Mutating a nanobody against an archaeal phosphoribosyltransferase domain-containing protein

The surface covered by this nanobody consisted mostly of loops, bordered by parts of helix and strand, and it mixed charged side chains with small nonpolar patches. It belonged to the target, a phosphoribosyltransferase domain-containing protein from Archaea. All structures and binding effects described here were inferred by computation, not observed in experiments.

Target sequence, possibly one domain of the protein: MRSLEELSKKALELKDKGMSTYEIADELKVQADTVVWLLLHKKDAGQKPKDAYDVYVNWNPIGSSVRRLTLVGRAMADTVREAVESGSMEEPEVVAGIEGGAMALGLIVARSLGKPMASVRPQRLGEKKVAGAINPSFSHVEGKKVLIVDTILRMGETIRAAIETLEAVKAKPVGVTVLANKSGKESIEGIPLRSLVELLPVATQ

Starting nanobody: QVQLVESGGALVQPGGSLRLSCAASGFTFSSPLVRWYRQAPGKEREWVAGMWGKAGTKSYEDSVKGRFTISRDDARNTVYLQMNSLKPEDTAVYYCNVHVKELYWGQGTQVTVSS

Computed backbone of the complex, before any changes:
């Protein structure tokens, strides 16, 4: 999505599929207020939130290219390798992608680290509850040290739900690697976090 | 037999301090992930603080950063949570959680902050 118009169209598509504002915000990795604004699209007088800012991370140039996914996933794996070598992270035995958009990067990270891959569906407690699960078509995680792979980290709710899901099945989350970190955090629930880029809000006006 | 026992919970006035302890028996700390959680009535359990690895890297939930300090005494197999500048919203049952090979939970200790 290269424009606000395309992003607004995507938000509308997700709403038409029955997703709530909250679920759309989580899918797009933006604030709920941003989703409300996108769904209303182009208010008169060029209105925008004055007391808040947000950024949509368009990673389509990566996600639309297998070659670039491979290069980026290897870079994400290297952040984990470095953390393990320095003692900042425990060595994972399994790499778990967050079900959905993170699975492609999860595959590349798993391959780069030479580890089996799992798929975790974190629980969702919004308007429609979804139970957390480990996808049985991928590697089991019971008794294993698990690296979590995601794309964009905003508030960490998805990662925290993944941690809970993994721990409920007796796995040990030992690290998180993401493409972009909007949260300002260096860890999630005490679990070390690595990212390729950090997005830090700065006041300009 | 593996046990985690929290202690030190009490009734305290706003602005006060408490030190919680979590004593482990039946296993030794070996590169553990140690965490404190809390659960207020009618709310979900939430993470408060964590400590990882041999170096003891510490991390905190934003709402307690600067007020709470996690620490560990490996010789006594005990984890501590020093809680300063307590607020009514800190009222909860506090649980410790230790993950070595397996995940162990304590039974909890009640902290009440009220004037």

Numbering is sequential along each chain rather than by an antibody scheme, and residues belong to the nanobody unless labelled as the target's.

In the starting model, framework residues Y37 and W47 lay against target E189, with Y37 donating a hydrogen bond, while D62 formed a salt bridge with target K185. In CDR1, the first of the variable binding loops, L33 rested on target I191 and R35 paired with target E167. CDR2 met the target loop from S88 to E90, and CDR3 reached target E167 and K172. Each mutant was built from, and compared with, the best design so far, called the template.

1. H99→Y, in CDR3, was predicted to weaken binding greatly. H99 had rested against target K172, a loop residue, but with tyrosine there the nanobody could not be placed reliably on the target. The larger ring may have needed more room than the site offered. The starting design remained the template.

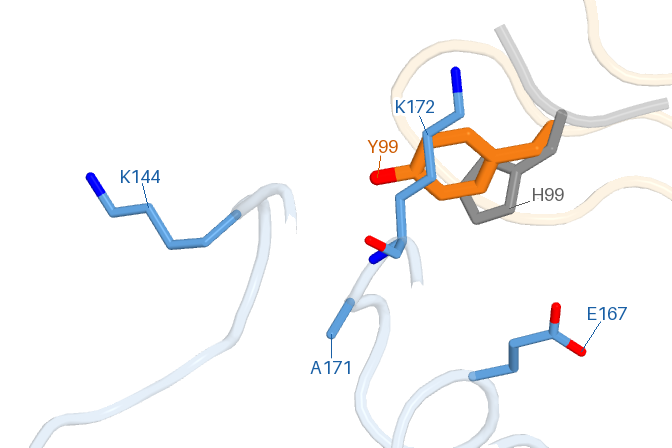
H99→Y is overlaid on the template's pose near target E167, A171 and K172, with the old side chain gray, the new one orange and target residues blue. Dashes in these pictures mark polar contacts in a single prediction; the text follows the consensus of the predictions, so the two can differ.

2. L103→I, also in CDR3, was predicted to be harmful. Both side chains lay against E167 in a target helix, so the contacts alone did not explain the loss. Isoleucine is the same size as leucine but branches closer to the backbone, which may have made for a poorer fit. Leucine was kept.

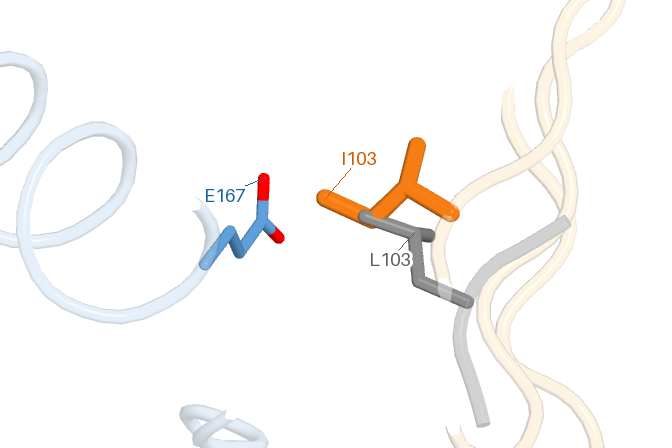
L103→I is shown beside target E167.

3. S31→R in CDR1 and S59→A in CDR2 were together predicted to be very harmful. S31 had only grazed target E90 and K172, whereas S59 had formed a hydrogen bond with target S187. Alanine lacks the hydroxyl for that bond, and arginine added bulk and charge at the rim. Either could explain why the mutant had no dependable docked position, and neither was retained.

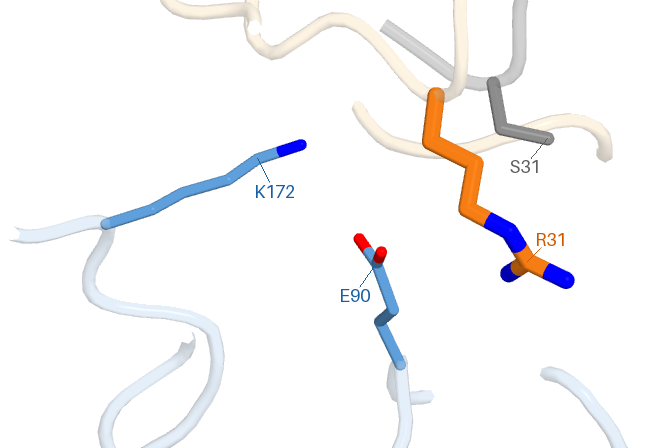
S31→R is shown with target E90 and K172.

4. Combining S31→N with W52→V in CDR2 was predicted to weaken binding sharply. The broad ring of W52 had covered target S88, M89 and E90, a stretch that valine was probably too small to span. No convincing complex emerged, although the share owed to N31 could not be separated. The template was unchanged.

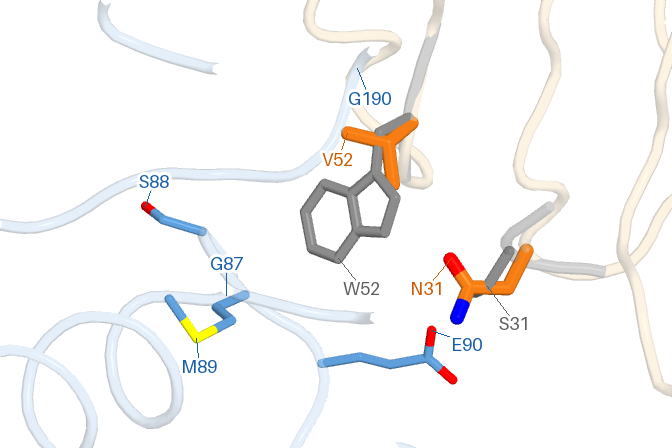
W52→V and S31→N are overlaid on the template's pose, with target G87 to E90 and G190.

5. For L33→R in CDR1, the prediction was much weaker binding. Leucine had made a hydrophobic contact with target I191, and the mutant's orientation on the target was uncertain. A long, charged side chain was probably hard to accommodate against this nonpolar patch, and the mutation was discarded.

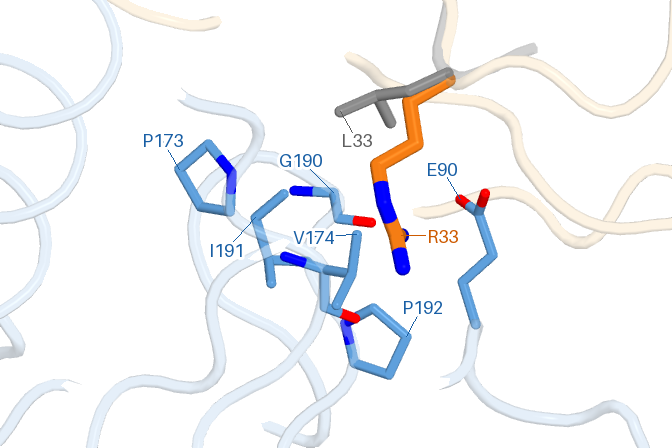
L33→R is overlaid on the template's pose near target G190, I191 and P192.

6. L33→V was predicted to be very harmful. Valine preserved the hydrophobic character of the residue facing target I191, yet the model again failed to settle on a binding mode. This suggested that the position also needed the reach or shape of leucine, which is one carbon longer. L33 stayed.

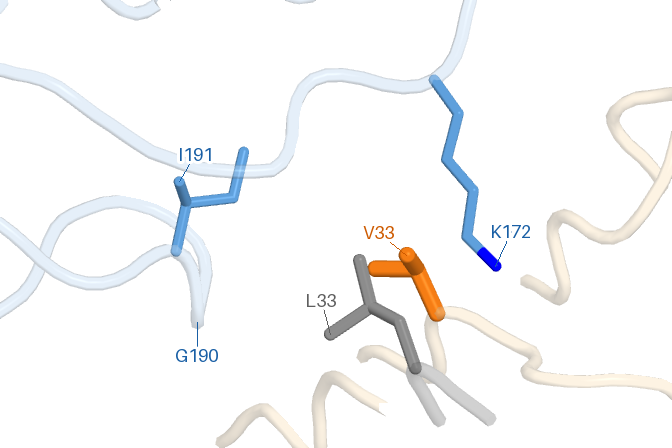
L33→V is shown with target K172, G190 and I191.

7. The CDR3 pair V100→P and L103→P was predicted to weaken binding severely. The backbone of V100 had been hydrogen-bonded to target K172, and L103 had leaned on target E167. Proline restricts the backbone and has no amide hydrogen, so the pair may have distorted the loop. The mutant could not be positioned with confidence and was dropped.

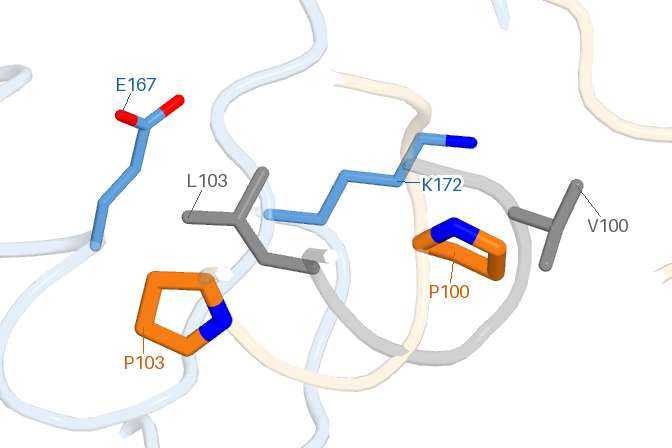
V100→P and L103→P are overlaid on the template's pose beside target E167 and K172.

8. S59→T with L103→I was predicted to weaken binding. T59 still touched target S187 but lost the hydrogen bond that serine had made, while I103 stayed against target E167. Because L103→I had been unfavorable alone, the result said little about the cost of threonine. Neither mutation was carried forward.

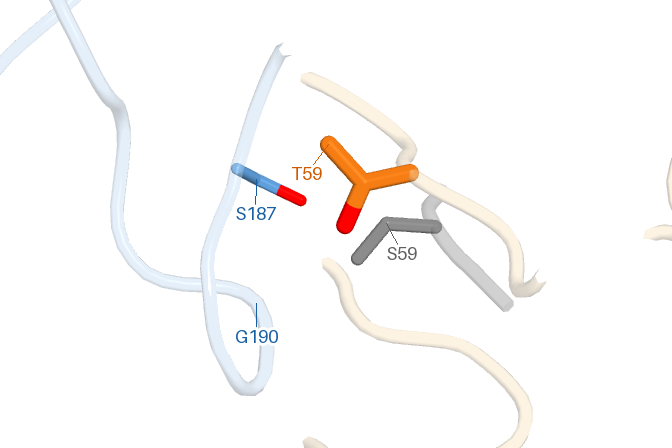
S59→T is shown with target S187 and G190.

9. A55→K in CDR2 and H99→N in CDR3 were together predicted to strengthen binding. Position 55 had no consistent target contact before or after. N99 kept the contact with target K172 and added a hydrogen bond to the backbone of target A171, a role suited to its small amide. Nearby, E102 gained packing and a salt bridge with target K170, while V100 lost its backbone hydrogen bond to target K172. These changes pointed to a better-seated CDR3, though neither mutation was tested alone. The double mutant became the template.

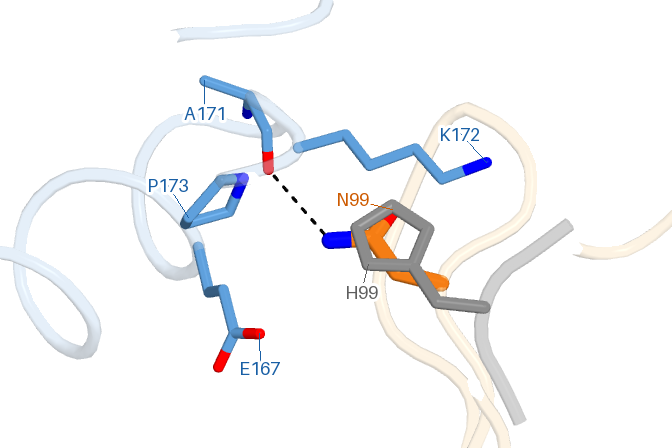
H99→N is shown with target E167, A171, K172 and P173.

10. F29→V, in CDR1, was predicted to be helpful. Neither residue made lasting contact with the target, so the interface offered no direct explanation. A smaller side chain might have altered how the loop sat on the nanobody. V29 joined K55 and N99 in the template.

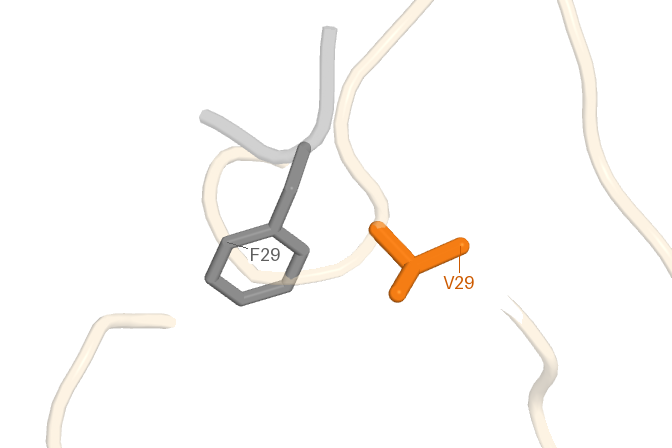
F29→V is shown with no target residue near enough to draw.

11. K101→S, in CDR3, was predicted to be harmless, leaving binding about the same. Lysine and serine each only brushed target K170, so the length and charge of this side chain apparently mattered little. With no clear gain, the template kept K101.

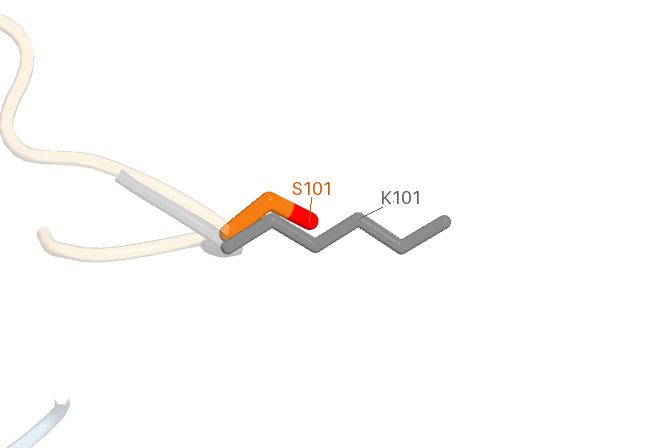
K101→S is shown with no target residue within drawing range.

12. L33→N together with E102→Y in CDR3 was predicted to weaken binding greatly. In this template, L33 lay against target G190 and E102 formed a salt bridge with target K170. Asparagine put a polar group at a packing site, and tyrosine removed the charge that had matched the lysine. Either or both may have left the complex poorly defined, and the mutant was set aside.

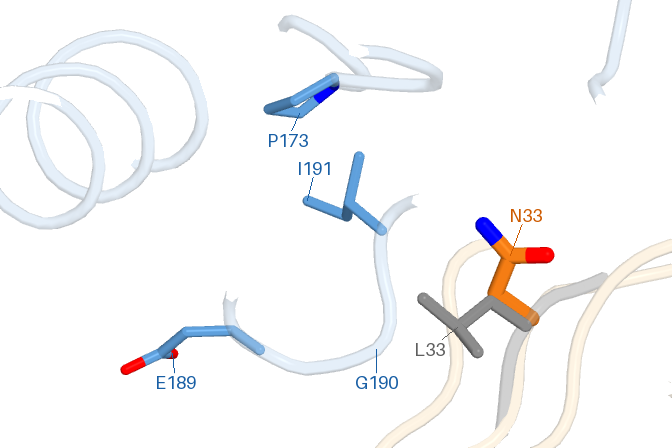
L33→N is overlaid on the template's pose near target P173, E189, G190 and I191.

13. L103→E was predicted to be very harmful. The glutamate still lay against target E167, but now brought like charges close together, making repulsion the likely cause. R35 gained a salt bridge with target E189, which evidently did not compensate. The template retained leucine.

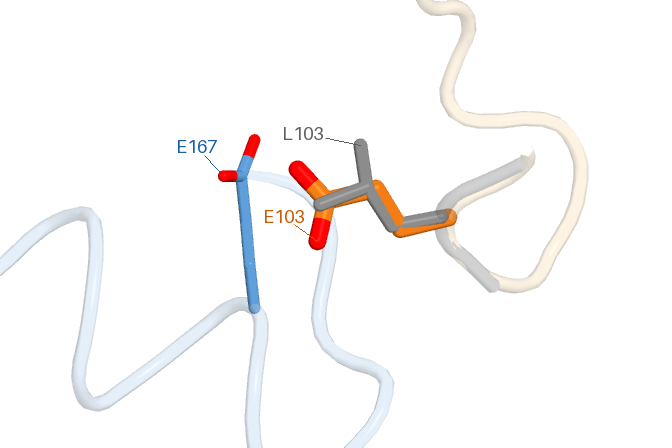
L103→E is shown beside target E167.

14. E102→D combined with L103→F was predicted to weaken binding by a wide margin. Aspartate kept the negative charge but lost the salt bridge and scarcely reached target K170, probably because it is one carbon shorter. F103 remained against target E167, although its ring may have fitted less well. The effects could not be separated, and both mutations were discarded.

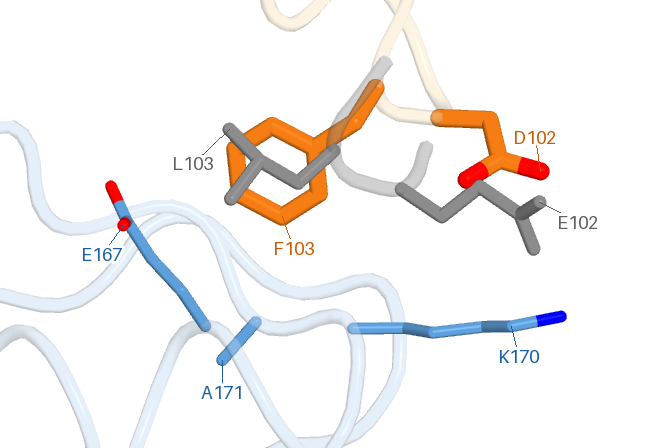
E102→D and L103→F are shown with target E167, K170 and A171.

15. With L33→T, binding was predicted to be far weaker. Leucine had rested on target G190, whereas the mutant yielded no trustworthy arrangement. Threonine is short and branched like valine, and polar as well. The result supported the inference that this site needed both the shape and the nonpolar character of leucine, which was kept.

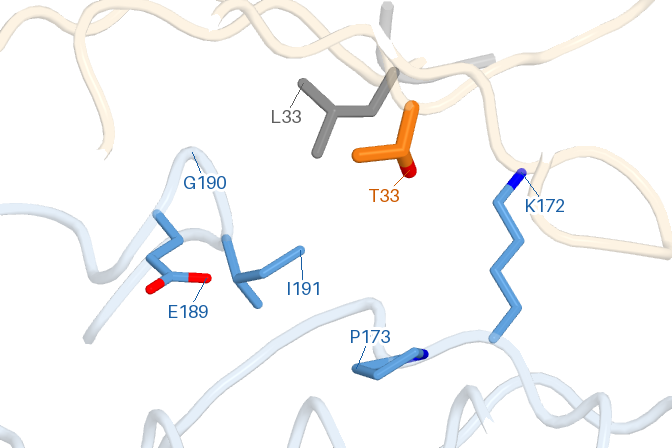
L33→T is shown near target P173, E189, G190 and I191.

16. The CDR2 pair W52→N and K55→L was predicted to strengthen binding. W52 had covered target G87 to E90, while K55 had only skimmed target S86. Afterwards N52 made just a glancing contact with target E90, but L55 settled against target S88 and M89, methionine being a natural partner for leucine. K54 gained packing and a salt bridge with target E90, and R35 gained a salt bridge with target E189. Neighboring residues thus seemed to take over the work of the tryptophan, which may explain the contrast with mutant 4. Neither mutation could be credited alone, and both entered the template.

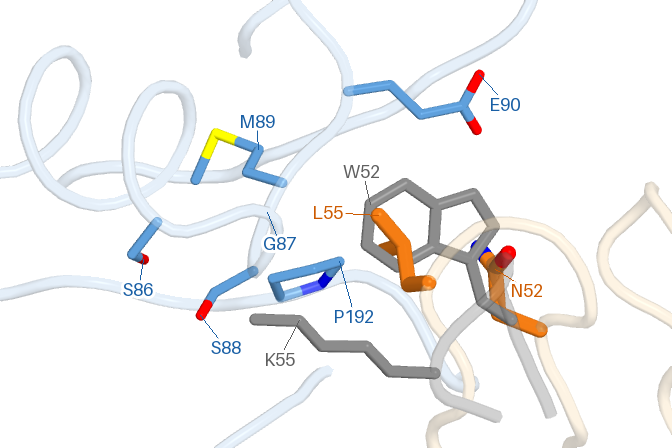
W52→N and K55→L are shown with target S86 to E90 and P192.

17. The CDR3 pair N99→L and E102→F was predicted to be very harmful. The leucine side chain could not reproduce the hydrogen bond from N99 to the backbone of target A171, nor could phenylalanine form the salt bridge with target K170. Losing these polar links plausibly explained why no reliable complex was found, though their separate costs were unknown. The template stood.

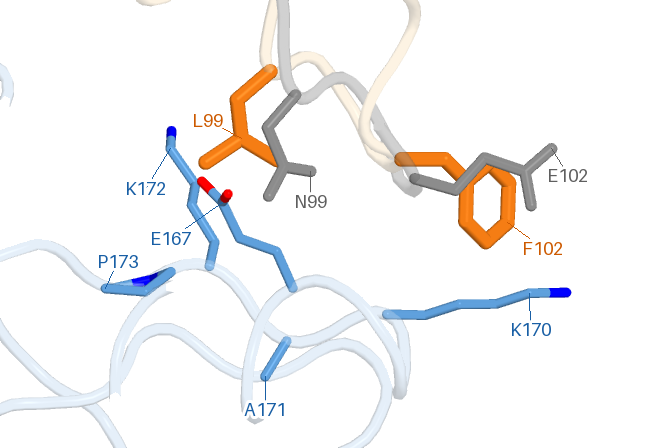
N99→L and E102→F are overlaid on the template's pose near target K170, A171 and K172.

The best design overall was mutant 16, carrying F29→V, W52→N, A55→L (by way of lysine) and H99→N. It had a confidently modelled interface and was predicted to bind far more strongly than the starting nanobody.

Final sequence: QVQLVESGGALVQPGGSLRLSCAASGFTVSSPLVRWYRQAPGKEREWVAGMNGKLGTKSYEDSVKGRFTISRDDARNTVYLQMNSLKPEDTAVYYCNVNVKELYWGQGTQVTVSS

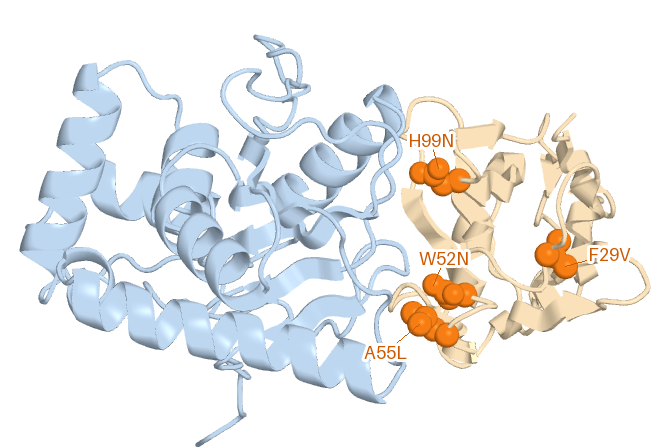
The whole final complex is shown with the target pale blue, the nanobody pale orange and the side chains that differ from the start as orange spheres.

Against this target, the predictions favored closely fitted nonpolar side chains among well-matched charges. Leucine was preferred at 33, against target G190, and at 103, against target E167. CDR3 fared best with a small amide at 99 bonding to the backbone of target A171, and a glutamate at 102 long enough to reach target K170. The target loop from S88 to E90 was better served by L55 and K54, accompanied by N52, than by the earlier arrangement built on W52, even though K54 lay near the like charge of target K145.

The rest of the modelled interface was carried by positive R35 pairing with target E167 and E189, aromatic Y37 and W47 against target E189, and acidic E61 and D62 pairing with target K185. These positions were never mutated, so their importance was inferred from contacts alone.

The predictions argued against shorter, polar or charged residues at 33, and against isoleucine or, especially, a negative charge at 103. A large ring at 99 was also disfavored. On the less direct evidence of double mutants, so were prolines in CDR3, a shorter or uncharged residue at 102, and removing W52 without another side chain to cover the target loop beneath it.